Scientist: The binder covers a mostly helical surface of a DNA ligase, where arginines lie beside hydrophobic and aromatic side chains.

The target sequence is MNRDLAYALIERRRRQILVHSILYYKLDRPLIADHVYDKWAQELIRLQTDYPDIAAHVGYHDEAFQSFTSSTGFDLPLDDPAANRVARDLLTYSERTTK

The starting 94-residue minibinder is SEDKEREELFKEARAFLALAELLPLEEMSEEELEKLLKEGLSILKRLSKEEQVKFVRKLARAAGVKAKSEEEIRKMSREEIKEYFKELIKEAAQ

Backbone model:
Amino acid sequence: MNRDLAYALIERRRRQILVHSILYYKLDRPLIADHVYDKWAQELIRLQTDYPDIAAHVGYHDEAFQSFTSSTGFDLPLDDPAANRVARDLLTYSERTTK
Amino acid sequence: SEDKEREELFKEARAFLALAELLPLEEMSEEELEKLLKEGLSILKRLSKEEQVKFVRKLARAAGVKAKSEEEIRKMSREEIKEYFKELIKEAAQ
Repeated sequence: MNRDLAYALIERRRRQILVHSILYYKLDRPLIADHVYDKWAQELIRLQTDYPDIAAHVGYHDEAFQSFTSSTGFDLPLDDPAANRVARDLLTYSERTTK
Repeated sequence: SEDKEREELFKEARAFLALAELLPLEEMSEEELEKLLKEGLSILKRLSKEEQVKFVRKLARAAGVKAKSEEEIRKMSREEIKEYFKELIKEAAQ
């Protein structure tokens, strides 16, 4: 994998995992299937293992995701204001499209 | 007013990028992907060319696919940018 792509994908997977962890653990309103969450989590762990120098300097919750090794987001920063805003916006979109 | 219409357009564009990042595109049905494509094309055609260049670069990053450089995209016609947009969504959906 290209290193620029690895950087972008790690950042993307971290945002995905944090937002969906908030939806699942904090809001009790999951929007993706468990197998999707697990796939993204496993990919993130693999990427961070393969590119530890990149993972240390992504700039998105670098410290919190260093300990993300068990595919569970319970210990992530679930109170992050920006991620919570995105999670609630995604819920609002989901409600409009199911009407 | 024109200012409110542009503000709403930019809100639509940001929301679309969030959807592309946060939903599992690779597990969407063909029907769901077609709907997403139509929504994105509607946004794209209302953007200026300069805004289109930035939008498709942001889309590539959101969807986790390799982005062409801003210079490369700027050389494209508006029709070529439209086709590039479709290619990005298809690649992200694999």

Colleague: All structures and binding effects here are computed, not measured. Each mutant is compared with the template, the best design so far.

Scientist: The first mutant combines Glu39Lys, in binder helix 2, with Gly64Phe, in a loop. The old residues only graze target Tyr93 and Arg12, respectively. Is it worth synthesizing for tighter binding?

Colleague: Probably not; predicted binding looks unchanged, so the template stays. Phe64 covers target Leu5, Ala8, Leu9 and Arg12, while Lys39 meets Tyr93 but brings positive charge near Arg96. Gains and penalties may cancel.

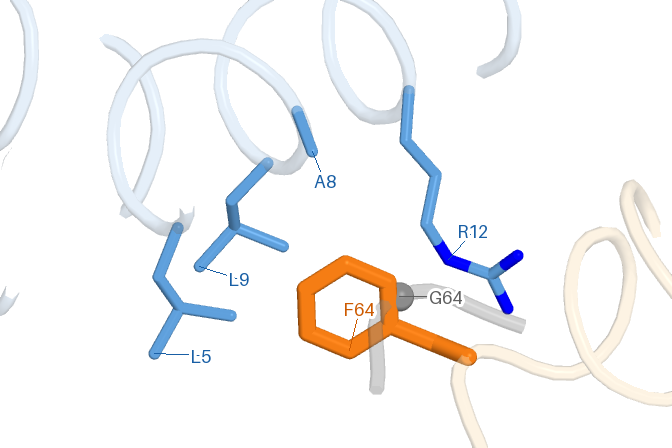
Gly64Phe beside target Leu5, Ala8, Leu9 and Arg12, with the old residue gray, the new orange and the target blue. The close-ups each come from a single predicted structure, whose polar contacts are dashed; only those that persist from model to model count as bonds in the text.

Scientist: Loop residue Glu27 hydrogen-bonds to target His35, and the backbone of Ala63, in helix 3, to Arg12. How does affinity respond to Glu27Ser with Ala63Leu?

Colleague: Predicted affinity falls. The binder cannot be placed reliably, so there are no new contacts to explain why.

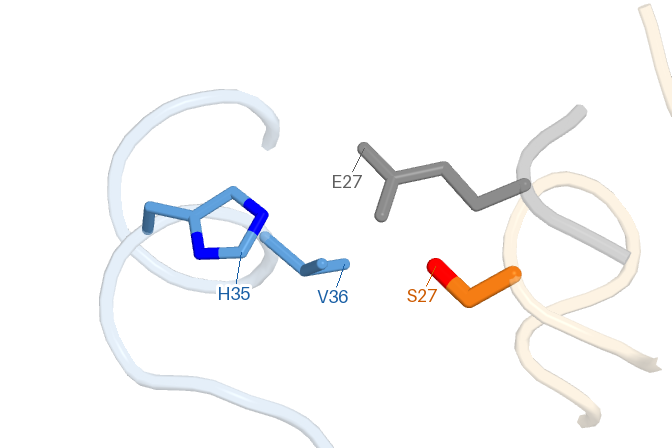
Glu27Ser with target His35 and Val36.

Scientist: How would you categorise Ala20Gln with Ala63Thr? Ala20, in helix 1, skims target Arg12, which Ala63 holds through its backbone.

Colleague: Affinity-reducing, by prediction. Gln20 gains nothing and Thr63 loses the hydrogen bond. Larger side chains may hinder the backbone's approach to the arginine.

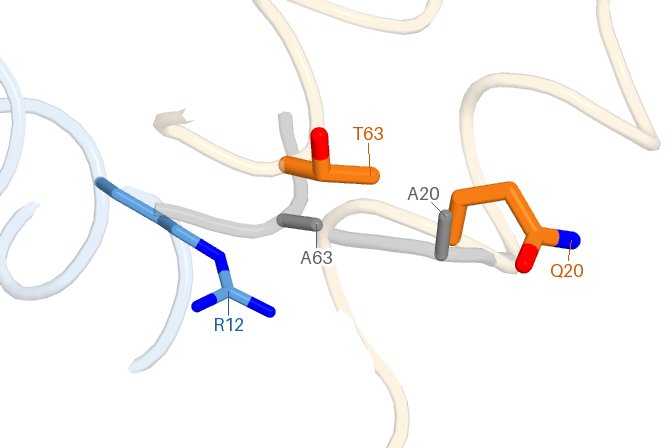
Ala63Thr and Ala20Gln with target Arg12.

Scientist: Does Glu39Met alone, where the glutamate hardly reaches target Tyr93, make a weaker or stronger partner?

Colleague: Stronger, the prediction suggests, and it becomes the template. Met39 rests against Tyr93, binder Ala15 joins it, and binder Leu19 adds Leu90 and Ser94. A flexible nonpolar chain plausibly helps this patch close around the ring.

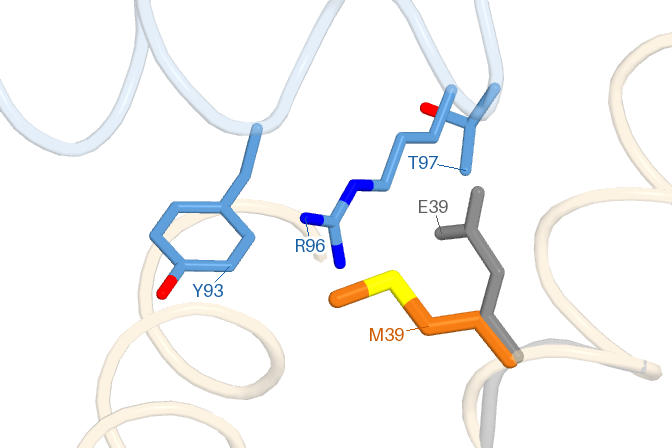
Glu39Met near target Tyr93, Arg96 and Thr97, with the old binder laid onto the new pose.

Scientist: Leu19, in helix 1, now contacts target Leu90, Tyr93 and Ser94, and Met39 contacts Tyr93. Up, down or flat for Leu19Phe with Met39Glu?

Colleague: Sharply down in the prediction. Glu39 still meets Tyr93, but Phe19 keeps only Leu90, and binder Glu32 leaves Thr97 and Thr98. Together the changes seem to loosen this patch.

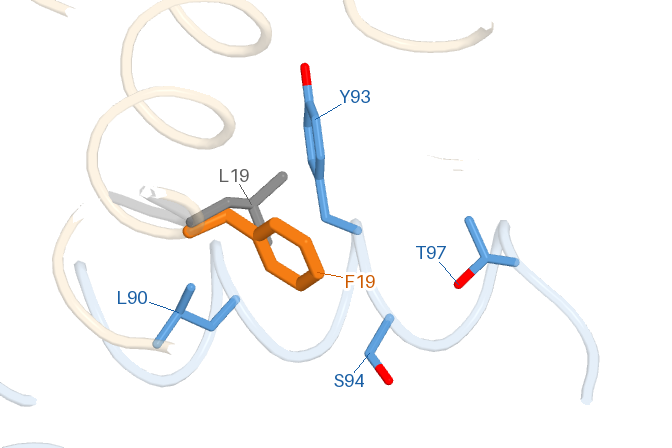
Leu19Phe with target Leu90, Tyr93, Ser94 and Thr97.

Scientist: So if I introduce only Leu19Phe, replacing that same leucine, does binding go down?

Colleague: Yes, predicted binding drops, though less than with the pair. Phe19 reaches target Leu90, Tyr93 and Thr97, but binder Glu32 and Lys35 lose contacts nearby. In this setting, the ring may push helix 2 away.

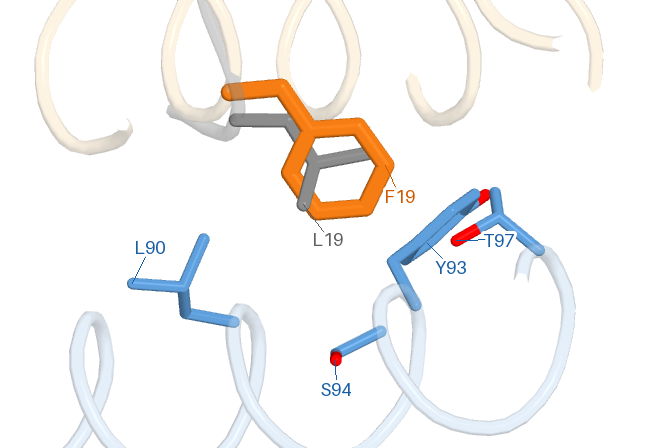
Leu19Phe among target Leu90, Tyr93, Ser94 and Thr97.

Scientist: Leu22, in helix 1, sits against target Gln16, Val19 and Leu90, with its backbone bonded to His20. Loop residue Glu26 forms a salt bridge with target Lys39. Is Leu22Trp with Glu26Leu worth making?

Colleague: No, it is predicted to bind far worse, and no reliable placement emerges. Tryptophan may overfill the site, and leucine cannot form the salt bridge; either could be responsible.

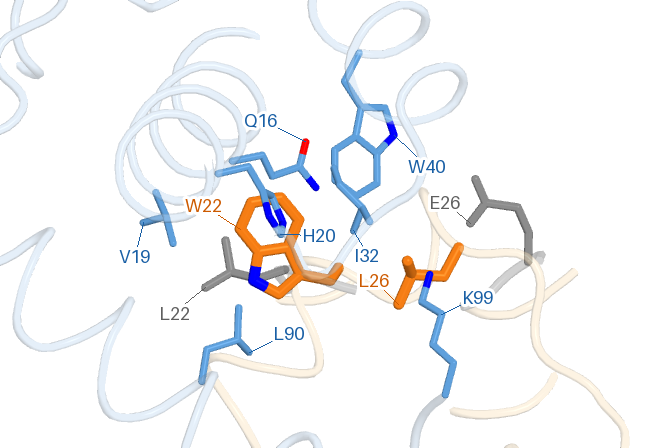
Leu22Trp and Glu26Leu laid onto the earlier pose, near target Gln16, Val19, His20, Trp40 and Leu90.

Scientist: What does Ala63Leu do by itself, given the alanine's backbone bond to target Arg12?

Colleague: Predicted affinity falls steeply. The bond survives, and binder Arg61 even gains a salt bridge to Glu11, but contacts with Ser94, His35 and Arg96 disappear. The extra bulk may disturb the binder's seating.

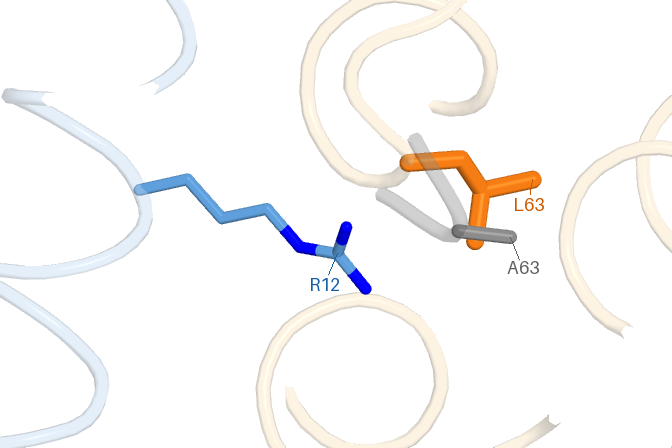
Ala63Leu beside target Arg12.

Scientist: Categorise Leu19Phe with Glu21Gln. Leu19 lies against target Leu90, Tyr93 and Ser94. Glu21, also in helix 1, contacts Arg12, forms a salt bridge with Arg15 and bonds to Gln16 through its backbone.

Colleague: Predicted to be affinity-enhancing, and this is the new template. The pose shifts, putting Phe19 against target Asp89, Leu90 and Tyr93. The salt bridge goes, but the backbones of binder Ala20 and Gln21 now bond to Arg12. Since Leu19Phe alone fares worse, Gln21 matters, perhaps by permitting a pose that suits the ring.

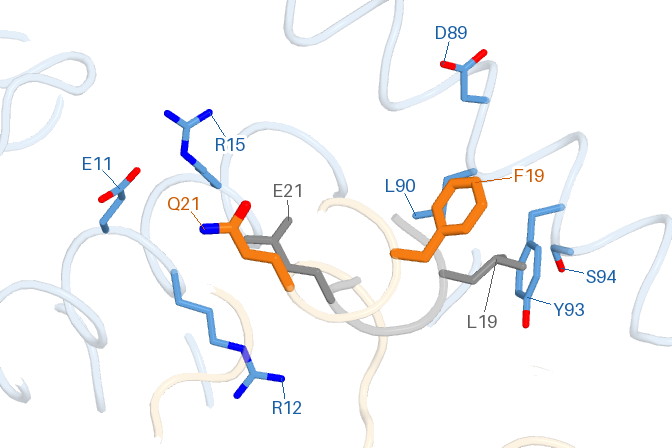
Glu21Gln and Leu19Phe with target Arg12, Arg15, Asp89, Leu90 and Tyr93.

Scientist: In helix 2, Lys35 touches target Thr97 and bonds to its backbone, while Met39 leans on Tyr93. Is Lys35Arg with Met39Ile weaker or stronger?

Colleague: Much weaker, according to the prediction. Arg35 keeps the hydrogen bond without the packing, and Ile39 scarcely reaches Tyr93. A shorter, branched chain may lack the necessary reach.

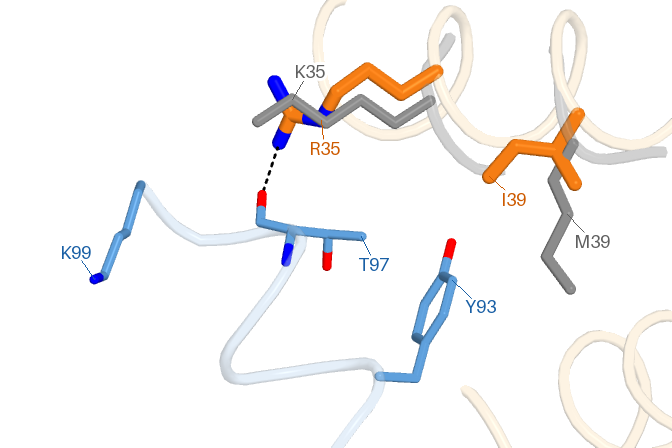
Lys35Arg and Met39Ile with target Tyr93, Thr97 and Lys99.

Scientist: And Lys35Arg with Met39Phe, replacing the same partners of target Thr97 and Tyr93: up, down or flat?

Colleague: Far down, as modelled. Arg35 retains both interactions, but Phe39 makes little contact with Tyr93. A rigid ring may fit poorly, though arginine is common to both mutants and could be the cause.

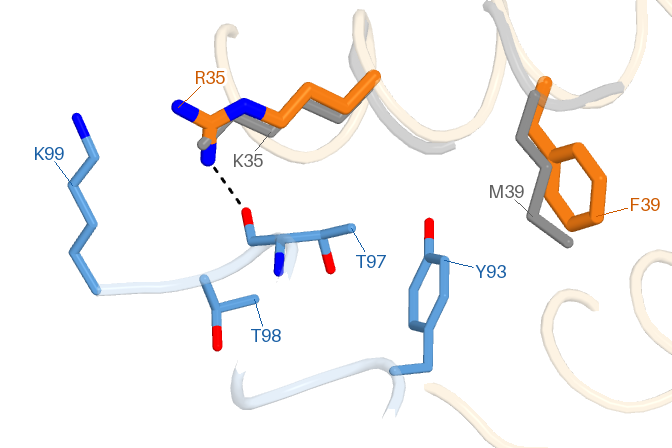
Lys35Arg and Met39Phe with target Tyr93, Thr97, Thr98 and Lys99.

Scientist: Leu22 now contacts target Arg15, Gln16, Val19, His20 and Leu90, while loop residue Lys66 brushes Leu5. With Leu22Tyr and Lys66Asp, does binding go down?

Colleague: Yes, predicted binding drops sharply. Tyr22 adds Val86 and Asp66 has no lasting contact. The pose shifts, separating binder Gln21 from Arg12 and Phe19 from Asp89, so the larger ring may displace its neighbours.

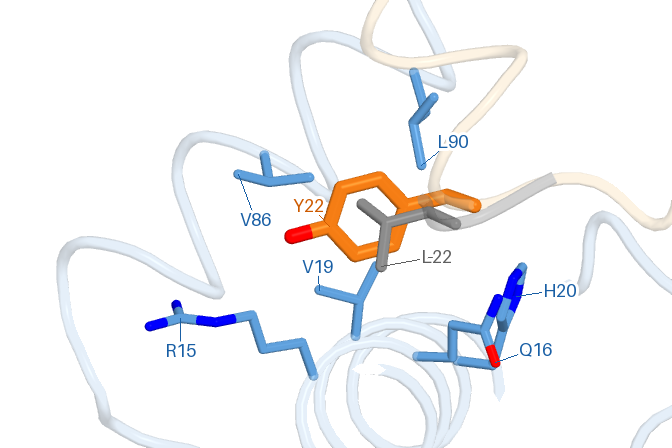
Leu22Tyr with target Arg15, Gln16, Val19, His20, Val86 and Leu90.

Scientist: Ala63 still bonds to target Arg12 through its backbone. Is Ala63Leu worth synthesizing on this template?

Colleague: No, binding is expected to be far worse. That bond persists, but binder Ala20 loses its own to Arg12, and Leu23 leaves Leu90. Again, bulk here seems to unsettle other contacts.

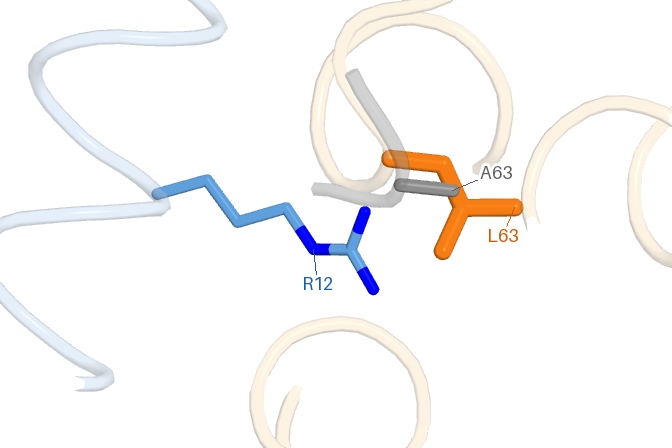
Ala63Leu next to target Arg12.

Scientist: What happens to affinity with Leu22Tyr and Val65Tyr? Leu22 occupies the site by target Val19 and Leu90, and loop residue Val65 just skims Leu5.

Colleague: Predicted affinity falls a long way. Tyr65 only grazes Leu5 and Ala8. Tyr22 again reaches Val86, while binder Phe19 loses Asp89 and Leu90, and Ala20 loses Arg12. Crowding by Tyr22 is plausible, though neither mutant isolates it.

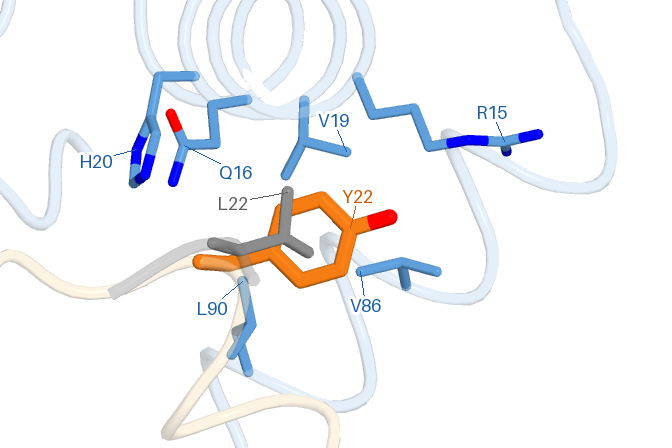
Leu22Tyr among target Arg15, Gln16, Val19, His20, Val86 and Leu90.

Scientist: Pro24, in the loop after helix 1, nestles against target Ile32 and Trp40. Which category fits Pro24Met?

Colleague: Strongly affinity-reducing in the prediction, with no dependable binding pose. Proline probably both shapes the loop and fits against the tryptophan, roles that flexible methionine would struggle to combine.

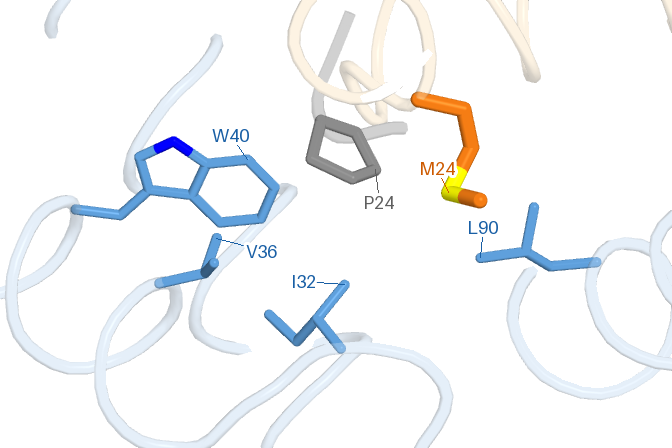
Pro24Met with target Ile32, Val36, Trp40 and Leu90.

Scientist: Its neighbour Leu25 has only glancing contact with target Arg12. Is Leu25Val a weaker or stronger partner?

Colleague: Much weaker, the modelling suggests. Val25 is equally peripheral, yet binder Lys35 loses its packing against Thr97, and Met39 leaves Tyr93. Local contacts don't explain this; leucine may support the binder's own fold.

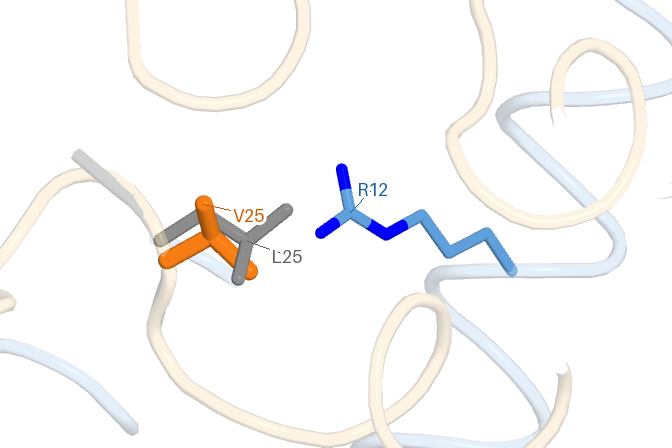
Leu25Val near target Arg12.

Scientist: Up, down or flat for Met39Glu with Gly64Ala? Met39 rests on target Tyr93, and Gly64 lightly touches Leu5, Leu9 and Arg12.

Colleague: Up, by prediction, so both changes enter the template. Glu39 now lies against Tyr93 and hydrogen-bonds to it, while Ala64 settles against Ala8 and Leu9. Target Arg12 trades its bond with binder Ala63's backbone for one with Leu23's. The methyl may fill a hydrophobic gap, and the current pose may suit glutamate, but their contributions can't be separated.

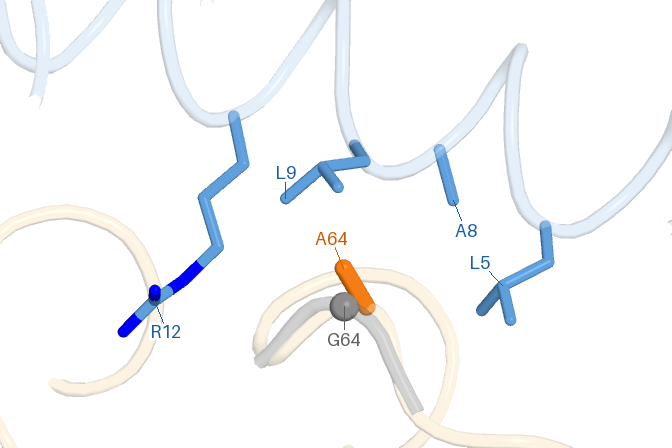
Gly64Ala with target Leu5, Ala8, Leu9 and Arg12.

Scientist: Ala20's backbone bonds to target Arg12. If I introduce Ala20Phe, does binding go down?

Colleague: Yes, predicted binding drops. Phe20 loses that bond, binder Leu23 moves from Leu90 to Tyr93, and Glu39 no longer rests against Tyr93. The ring seems to disturb the backbone's position without finding a partner.

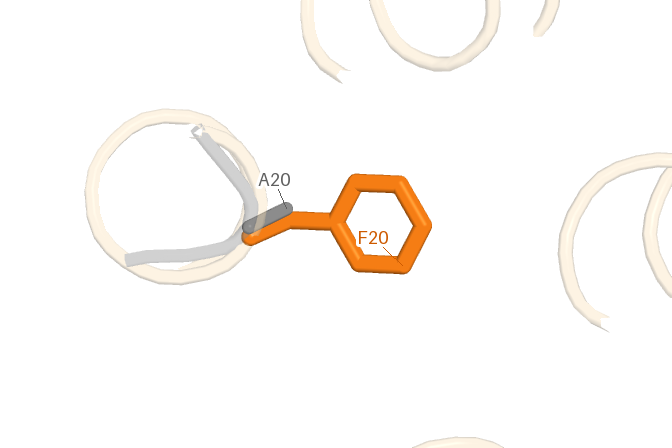
Ala20Phe, with no target residue close enough to be drawn.

Scientist: Gln21 contacts target Arg12 and Arg15, with backbone bonds to Arg12 and Gln16, and Glu26 hydrogen-bonds to Trp40. Is Gln21Glu with Glu26Tyr worth making?

Colleague: No, it is predicted to bind far worse. Glu21 holds no stable contact despite the target's arginines, and Tyr26 only brushes Trp40. Either change could be to blame, but opposite charge alone evidently doesn't secure a contact.

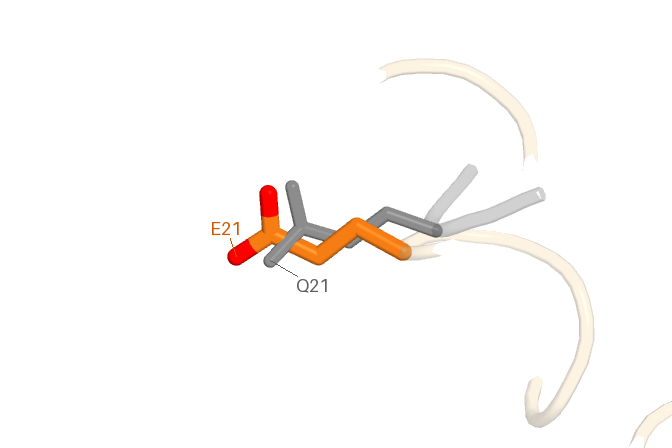
Gln21Glu, with the old binder laid onto the new pose and no target residue close enough to be drawn.

Scientist: Which design is best overall?

Colleague: The one carrying Leu19Phe, Glu21Gln and Gly64Ala, with position 39 back at glutamate. Its predicted binding is far better than the starting design's, and its interface is modelled with confidence.

Its sequence is SEDKEREELFKEARAFLAFAQLLPLEEMSEEELEKLLKEGLSILKRLSKEEQVKFVRKLARAAAVKAKSEEEIRKMSREEIKEYFKELIKEAAQ

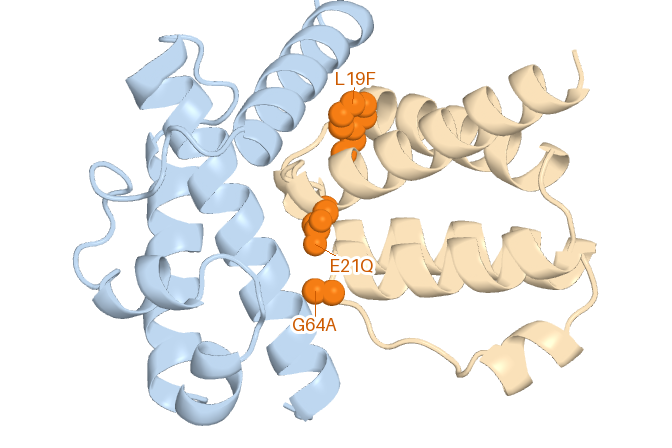
The final complex, with the target pale blue, the binder pale orange and side chains that differ from the start as orange spheres.

Scientist: What does this target want from a binder?

Colleague: The predictions favor a closely fitted stretch from binder position 19 to 24. That means phenylalanine at 19, against target Leu90 and Tyr93, provided neutral glutamine accompanies it at 21. It also means leucine at 22, by Val19 and Leu90, and proline at 24, against Ile32 and Trp40. Target Arg12 is held by the backbones of binder residues 20, 21, 23 and 62, and small alanines are favored nearby at 20, 63 and 64.

Around the edge, binder Glu26 bonds to target Trp40, Glu27 pairs with Lys39, and Lys35 bonds to Thr97's backbone. Binder position 39 seems to need an unbranched chain reaching Tyr93, methionine or glutamate depending on the setting.

The predictions argue against added bulk at 20 or 63 and against replacing Pro24 or Leu25. They also disfavor aromatic rings at 22, and isoleucine or phenylalanine at 39, though those appear only alongside other changes.